Substitutions in a minibinder against phosphoribosylanthranilate isomerase

Target, from Acinetobacter baumannii phosphoribosylanthranilate isomerase: VAAGADAIGFVFFPPSPRHVTVEQAQELAQVIPPYVQMVGLFVNASATEIQDVLDCVPLDVLQLHGDETPEQCQEIARHCKRRWYK

Starting minibinder, 92 residues: SVVRNAFRIVLYLVFDYPGDEAVERFREIFGMMSPEERREFRRQTREFIIRFIKLLRRMLRKAPPDSPSGRRYRQMISDLEEMLRIIEEAEQ

Folding the sequences together gives this model.
Amino acid sequence: VAAGADAIGFVFFPPSPRHVTVEQAQELAQVIPPYVQMVGLFVNASATEIQDVLDCVPLDVLQLHGDETPEQCQEIARHCKRRWYK
Amino acid sequence: SVVRNAFRIVLYLVFDYPGDEAVERFREIFGMMSPEERREFRRQTREFIIRFIKLLRRMLRKAPPDSPSGRRYRQMISDLEEMLRIIEEAEQ
């Protein structure tokens, strides 16, 4: 049987047609089993902005999909204590 | 395990797959299962799908009219309802 996705993504970038608010993500997270990873997609958000989301939504991994340099991504990851990828 | 794959399949198709194609893809995946696998898939996912639809309907009622969120929730509900019909149909 073909496997489904290993993770589910939430987009926290308002211009995206797939954008979710923090409140929407909190509600959707209630139906996600604990063994499915939750990825948060951000575009050029600060570490503080990302941490504010993490305080409400238990994201496992960050997708940093903007113009963030590797150094900026590492600082965000250190601050938020989460793995990341572009 | 079957539990991990079952929920992952539903979540992937509803969250990440293009609208009209998600149900067709599900029918293909579910159709490749043995009768025993279909029973187990149904057993694990039926209540989950029902709860997910109820949650999405509540969220849809709160969404602004004609919003991108509302359109997304309607599509997700439609896909989940058809998936539910498909798994229930296989009980025969």
């Amino acid at each position: 049987v073909a496997a489904g996705a290993d993770a589910i993504g939430f987009v926290f970038f308002p211009p995206s047609p797939r954008h979710v608010t923090v409140e929407q993500a909190q509600e959707l997270a209630q139906v996600i089993p604990p063994y499915v990873q939750m990825v948060g997609l951000f575009v050029n958000a600060s570490a503080t902005e990302i941490q504010d989301v993490l305080d409400c939504v238990p994201l496992d991994v960050l997708q940093l999909h903007g113009d963030e340099t590797p150094e900026q991504c590492q600082e965000i990851a250190r601050h938020c204590k989460r793995r990341w990828y572009k | 395990s079957v539990v991990r794959n079952a929920f992952r399949i539903v979540l992937y198709l509803v969250f990440d797959y293009p609208g009209d194609e998600a149900v067709e893809r599900f029918r293909e995946i579910f159709g490749m299962m043995s009768p025993e696998e279909r029973r187990e898939f149904r057993r694990q996912t039926r209540e989950f799908i029902i709860r997910f639809i109820k949650l999405l309907r509540r969220m849809l009622r709160k969404a602004p009219p004609d919003s991108p969120s509302g359109r997304r929730y309607r599509q997700m509900i439609s896909d989940l309802e058809e998936m539910l019909r498909i798994i229930e149909e296989a009980e025969q």

The site combines a hydrophobic patch, formed by target strand residues I8 and F10 and helix residues L28 and V31, with a polar rim that includes D6, R18, Q24 and E27. Binder helix 1 lays L11 and F15 on the patch, while its F7 and R8 reach neighboring loops. Helix 3 runs against the target helix, and helix 4 hydrogen-bonds to target Q24 and the backbone of R18.

Every structure here is predicted, and every binding outcome is inferred from those predictions rather than measured. Each trial modifies the reference, the best design so far, and is compared with it. Substitutions always refer to the binder.

Trial 1. V3E+F7M+L11F+F52H is predicted to weaken binding. The variant cannot be placed reliably on the target. In the reference, F7 rests on target P33, L11 on target I8, I32 and V36, and F52 on target V31. Crowding at position 11 or added polarity at 52 could spoil this hydrophobic fit, but the effects cannot be separated.

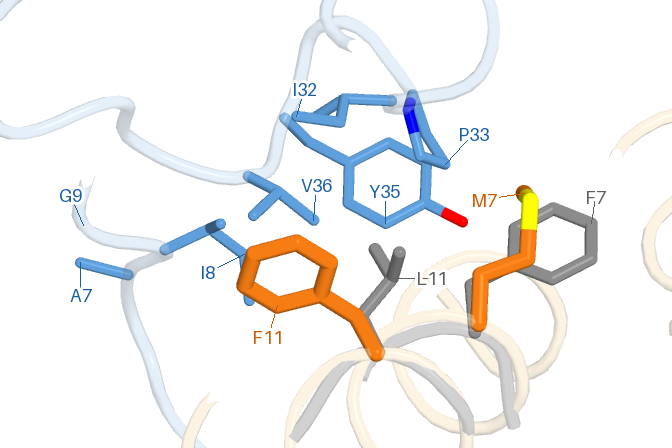
L11F and F7M, laid onto the reference pose near target I8, I32, P33 and V36, with old side chains gray, new ones orange and target residues blue. In every panel, a dashed line is a polar contact in that particular model; the text goes by what most predictions agree on, which may be fewer bonds.

Trial 2. Y12H+D16E is predicted to leave binding about the same, and the reference stays. E16 gains a salt bridge to target R18 and a hydrogen bond to the target V1 backbone. Meanwhile, H12 only grazes target I8, and positions 8 and 12 both lose their packing on target G4, so gains and losses may cancel.

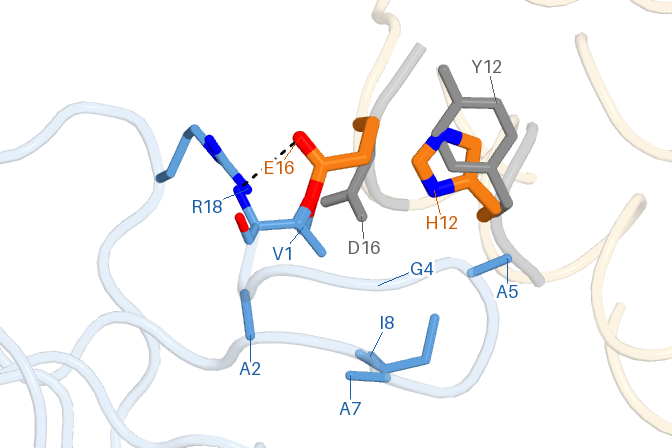
D16E and Y12H near target V1, G4, I8 and R18.

Trial 3. Y12H+F48N is predicted to strengthen binding greatly and becomes the reference. Where tyrosine simply lay against target G4, H12 hydrogen-bonds to that residue's backbone and also packs against target A5. N48 gives up the phenylalanine's contact with target V31. A compact polar ring plausibly suits the exposed loop backbone, but Y12H brings no net gain in trial 2, so the credit belongs to the pair.

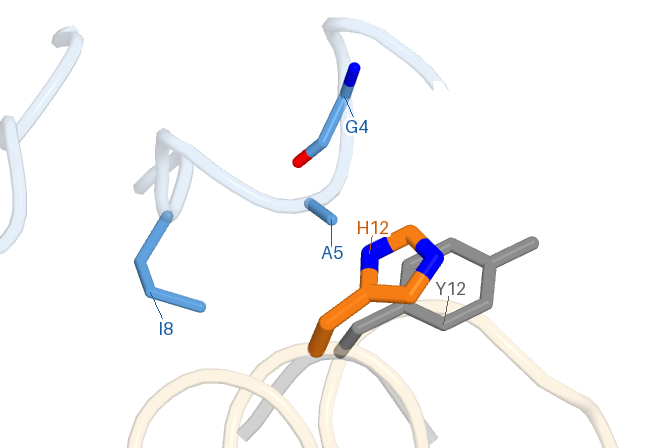
Y12H near target G4, A5 and I8.

Trial 4. L55T+Y73V is predicted to be severely damaging. No dependable bound arrangement emerges. In the reference, L55 leans on target E27 and Y73 hydrogen-bonds to target Q24. Both replacements are shorter and β-branched, so they may fall short of the target helix while also destabilizing the binder's own helices.

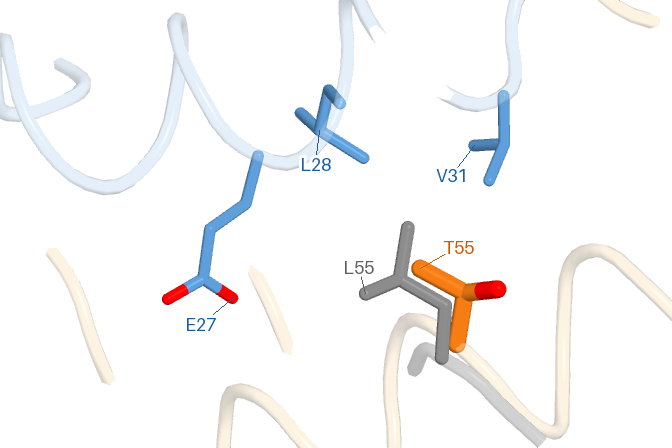
L55T near target E27, L28 and V31.

Trial 5. R8H+H12W+D16S+R72D is predicted to weaken binding sharply. The variant's placement is uncertain, leaving only the old contacts as a guide. The set alters the R8 salt bridge to target D6 and the residues, H12 and R72, that hydrogen-bond to the target backbone at G4 and R18. Disturbing several polar anchors together is a likely cause.

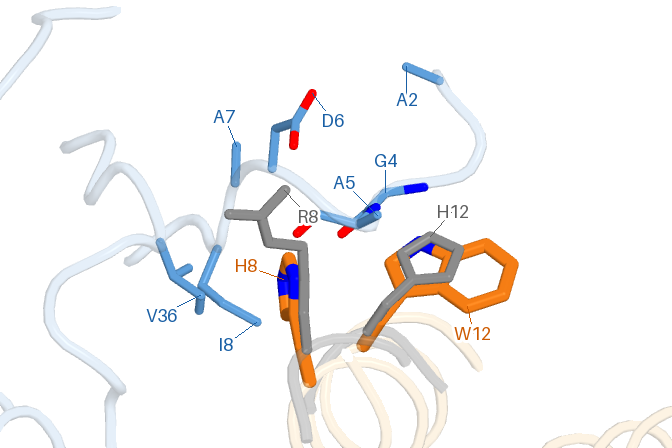
R8H and H12W near target G4, A5, D6 and V36.

Trial 6. D16E+Y17M is predicted to be advantageous, and both substitutions carry forward. D16 hardly reaches target G4, whereas E16 hydrogen-bonds to the backbone of target G9. M17, in a binder loop, brushes target R18 where tyrosine had no lasting contact. Glutamate's extra methylene probably lets it reach the strand, although methionine may contribute.

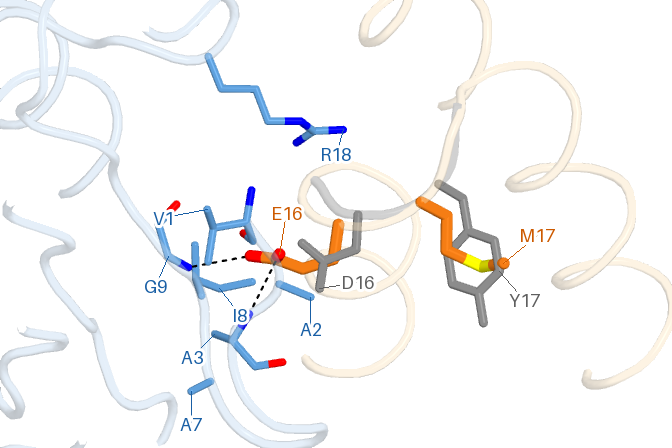
D16E and Y17M near target V1, G9 and R18.

Trial 7. A63E+Y73F+E81K+E91G is predicted to strengthen binding, giving a new reference. Loop position 63, previously out of contact, now hydrogen-bonds to target Q24. F73 lacks the tyrosine hydroxyl and loses its hydrogen bond to that glutamine but packs against it. The two may thus share the polar and nonpolar work at this spot. Positions 81 and 91 stay off the interface, though indirect effects are possible.

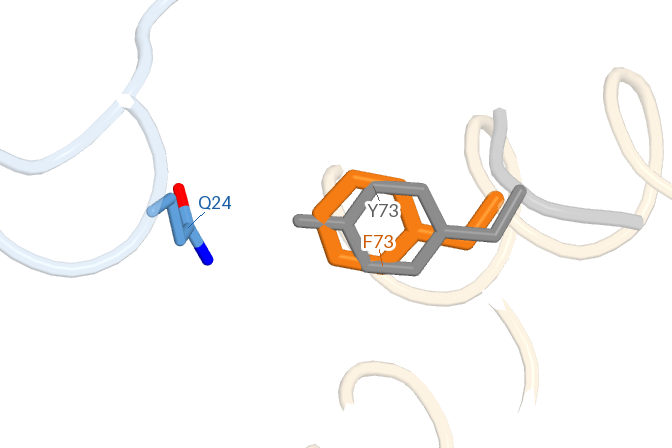
Y73F beside target Q24.

Trial 8. With R51K+M59F, binding is predicted to weaken. K51 loses a marginal contact with target Q30. F59 meets the same target residues as methionine, Q24, E27 and L28, but its surroundings shift. Binder F52 moves from target V31 to L28, L11 leaves target P33, and K62 loses its salt bridge to target E27. The rigid ring may be altering how the binder sits.

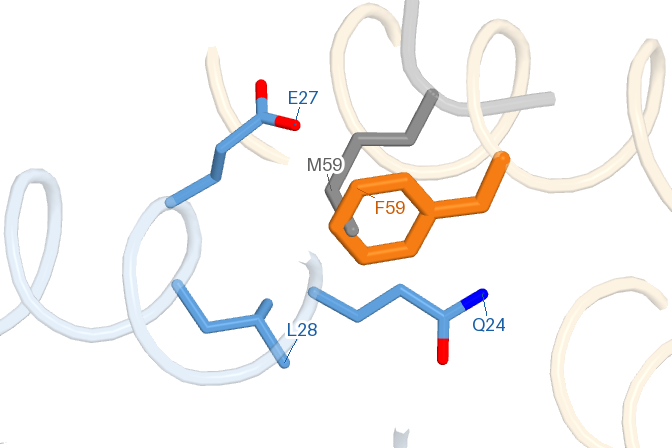
M59F against target Q24, E27 and L28.

Trial 9. R51K+P68A is predicted to be tolerated, without displacing the reference. Position 51 again loses its faint contact with target Q30, and A68 picks up an equally faint one with target P17. Both positions look peripheral, which points to M59F as the liability in trial 8.

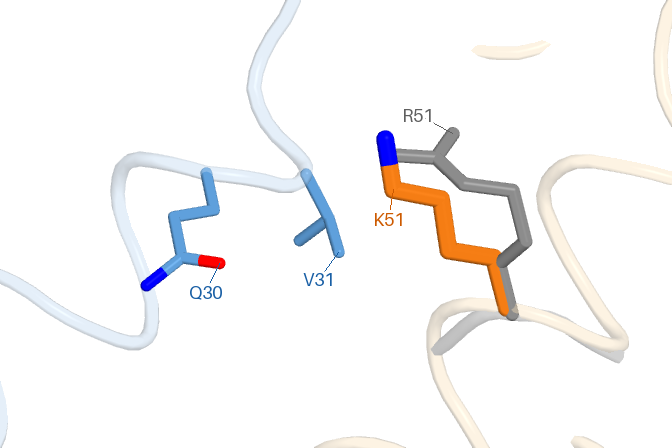
R51K near target Q30 and V31.

Trial 10. P18Y+F52M+K62R+R72E is predicted to be highly damaging. The new contacts explain this poorly: E72 replaces a backbone hydrogen bond and a like-charge approach to target R18 with a salt bridge, Y18 packs against that arginine, and M52 still covers target V31. However, R62 pairs only with target E27 where lysine also reached E23, and E16 loses the hold it has on target V1 in the reference. An attractive new charge pair does not guarantee a better design.

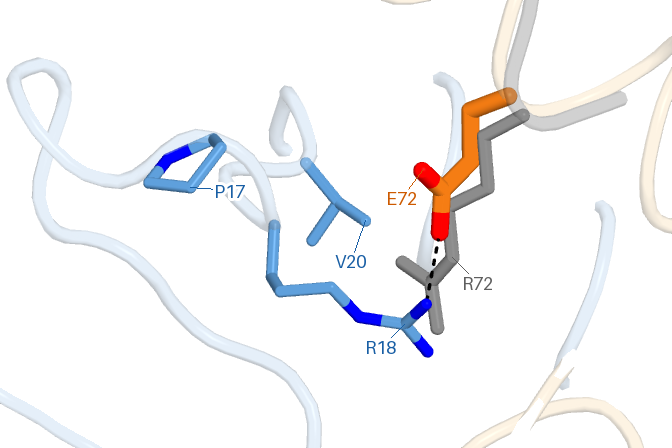
R72E near target P17, R18 and V20.

Trial 11. F41V+M59F is predicted to weaken binding. Position 41 is out of contact before and after, and F59 retains methionine's partners. As in trial 8, L11 leaves target P33 and K62 leaves target E27; S69 also loses its hydrogen bond to target Q24. The repetition implicates F59, although valine could disturb the binder's internal packing.

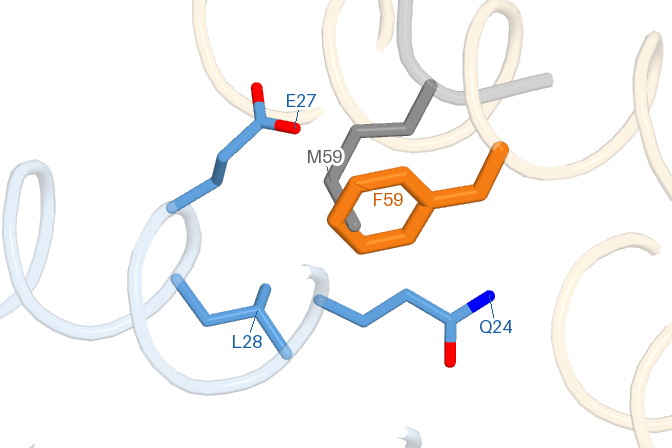
M59F beside target Q24, E27 and L28.

Trial 12. For F7S+F15I+M59H+S69Q, the prediction is much weaker binding. The model finds no convincing placement. Serine removes the ring that covers target P33, isoleucine replaces the one on target I8, F10 and L28, and histidine brings polarity close to L28. Lost hydrophobic coverage is a reasonable explanation, and the S69 hydrogen bond to target Q24 is also at risk.

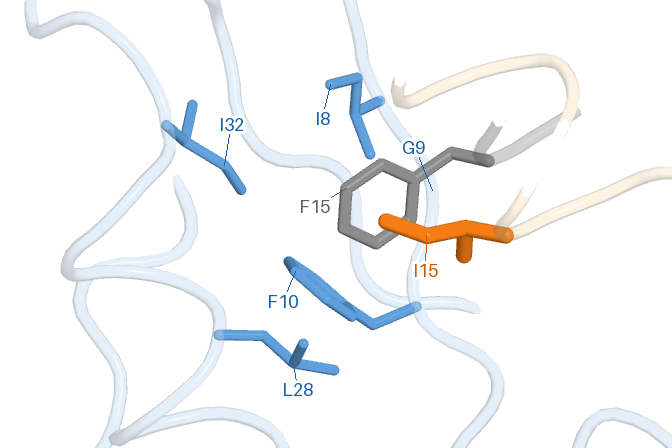
F15I near target I8, F10, L28 and I32.

Trial 13. R8G+M59F is predicted to be damaging. Glycine removes the salt bridge to target D6, although binder N5 now hydrogen-bonds to that aspartate. F59 stays on the target helix, but L11 again leaves target P33, and E16 releases target V1. Either substitution could contribute, though the outcome matches the earlier F59 variants.

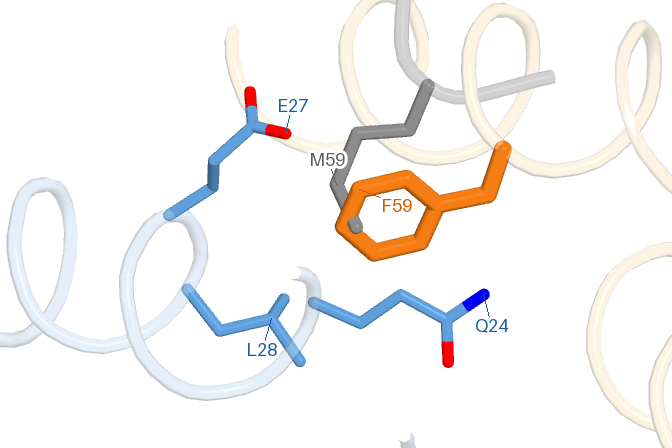
M59F with target Q24, E27 and L28.

Trial 14. M33L+M59F is predicted to weaken binding. Binder position 33 remains off the interface, and position 59 keeps its partners. F52 and L55 gain packing on target L28, while the contacts of L11 with target P33 and E16 with target V1 disappear. Phenylalanine at 59 fares worse alongside four different substitutions, suggesting that flexible methionine fits this helix surface better.

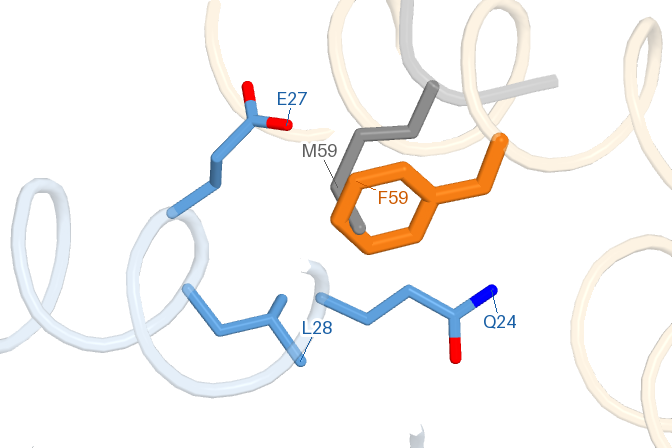
M59F facing target Q24, E27 and L28.

Trial 15. F7I+K62Q is predicted to be damaging. I7 still covers target P33, but neutral Q62 loses the salt bridges to target E23 and E27 and makes no lasting contact. The missing positive charge is the most direct explanation. The smaller side chain at 7 may also matter, since nearby L11 loses its own contact with target P33.

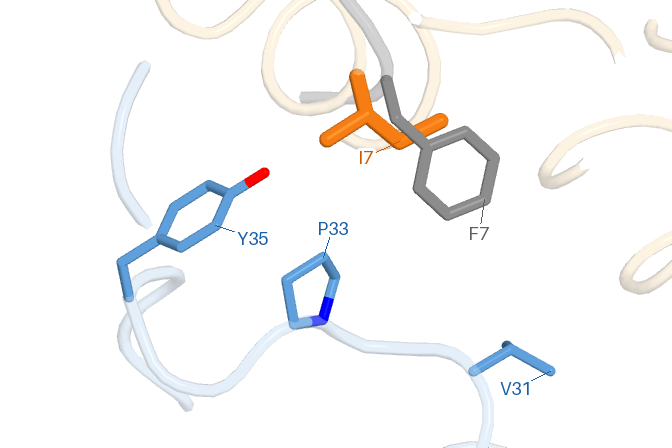
F7I near target V31, P33 and Y35.

Trial 16. R8G+F15M is predicted to be tolerated but is not carried forward. M15 keeps target I8 and F10 while losing L28 and a backbone hydrogen bond to target R18. G8 gives up the salt bridge to target D6. New contacts from binder N5, I9 and H12 to target G4 and A5 may compensate. R8 therefore appears replaceable here, which further implicates F59 in trial 13.

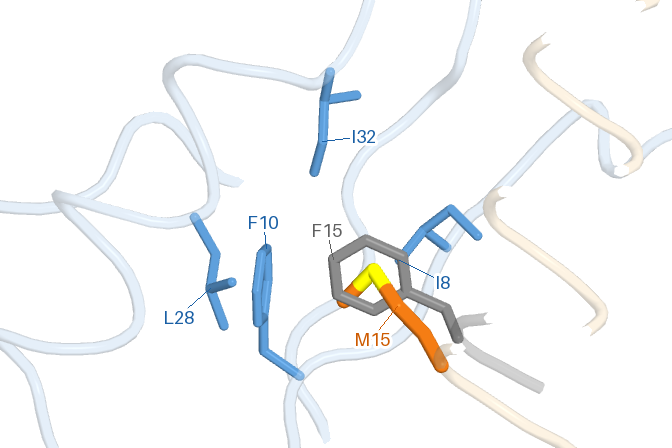
F15M near target I8, F10, L28 and I32.

Trial 17. Binding is predicted to weaken with L56V+R72N. Position 56 only skims target L28 in either form. N72 removes the like-charge approach to target R18 but also loses the hydrogen bond to its backbone, and E16 detaches from target V1. As trial 10 also suggests, arginine's reach to that backbone may outweigh the repulsion, though neither trial isolates it.

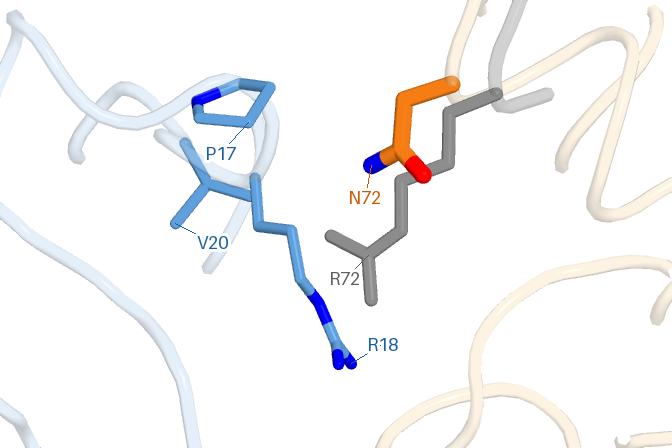
R72N near target P17, R18 and V20.

Trial 18. R8I+L55Y is predicted to weaken binding greatly. No reliable complex is obtained. Isoleucine cannot reproduce the R8 salt bridge to target D6, and tyrosine adds bulk where L55 meets target E27. Since loss of R8 is tolerated in trial 16, crowding at 55 is a plausible cause, but a branched residue at 8 could carry its own cost.

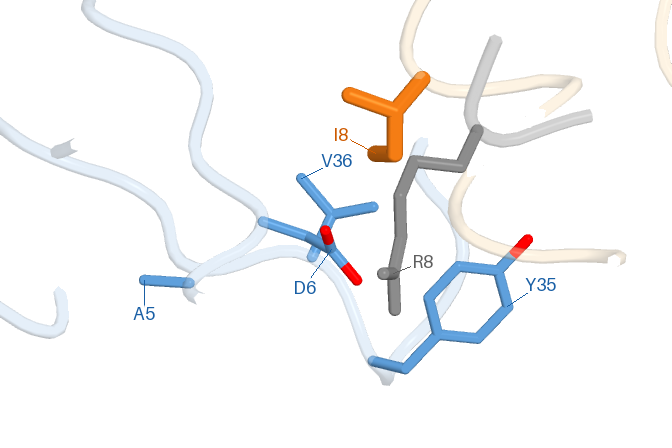
R8I near target A5, D6, Y35 and V36.

The best design is the reference established in trial 7, carrying Y12H+D16E+Y17M+F48N+A63E+Y73F+E81K+E91G. It is predicted to bind far better than the starting design, and its interface is modelled with confidence.

Final sequence: SVVRNAFRIVLHLVFEMPGDEAVERFREIFGMMSPEERREFRRQTRENIIRFIKLLRRMLRKEPPDSPSGRRFRQMISDLKEMLRIIEEAGQ

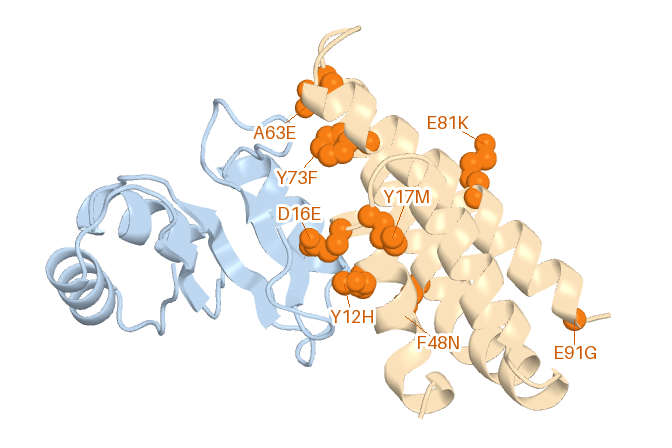
The whole final complex, with the target pale blue, the binder pale orange and side chains that differ from the start shown as orange spheres.

The predictions favor a hydrophobic center of well-fitted side chains. On helix 1, F7 covers target P33, L11 spans target I8 and P33, and F15 lies on target I8, F10 and L28, with methionine tolerated at 15 in one combination. On helix 3, F52, L55 and flexible M59 follow the target helix.

Around that center, they favor polar side chains with enough reach: E16 for the target backbone at V1 and G9, K62 for target E23 and E27, and R72 for the target R18 backbone. E63 and S69 hydrogen-bond to target Q24 while F73 packs against it. Histidine at 12 is favored together with asparagine at 48, whereas the R8 salt bridge appears less essential.

The predictions argue most consistently against phenylalanine at 59. More tentatively, because the substitutions come in groups, they disfavor threonine or tyrosine at 55, removing the positive charge at 62 or 72, and replacing several central hydrophobic residues at once.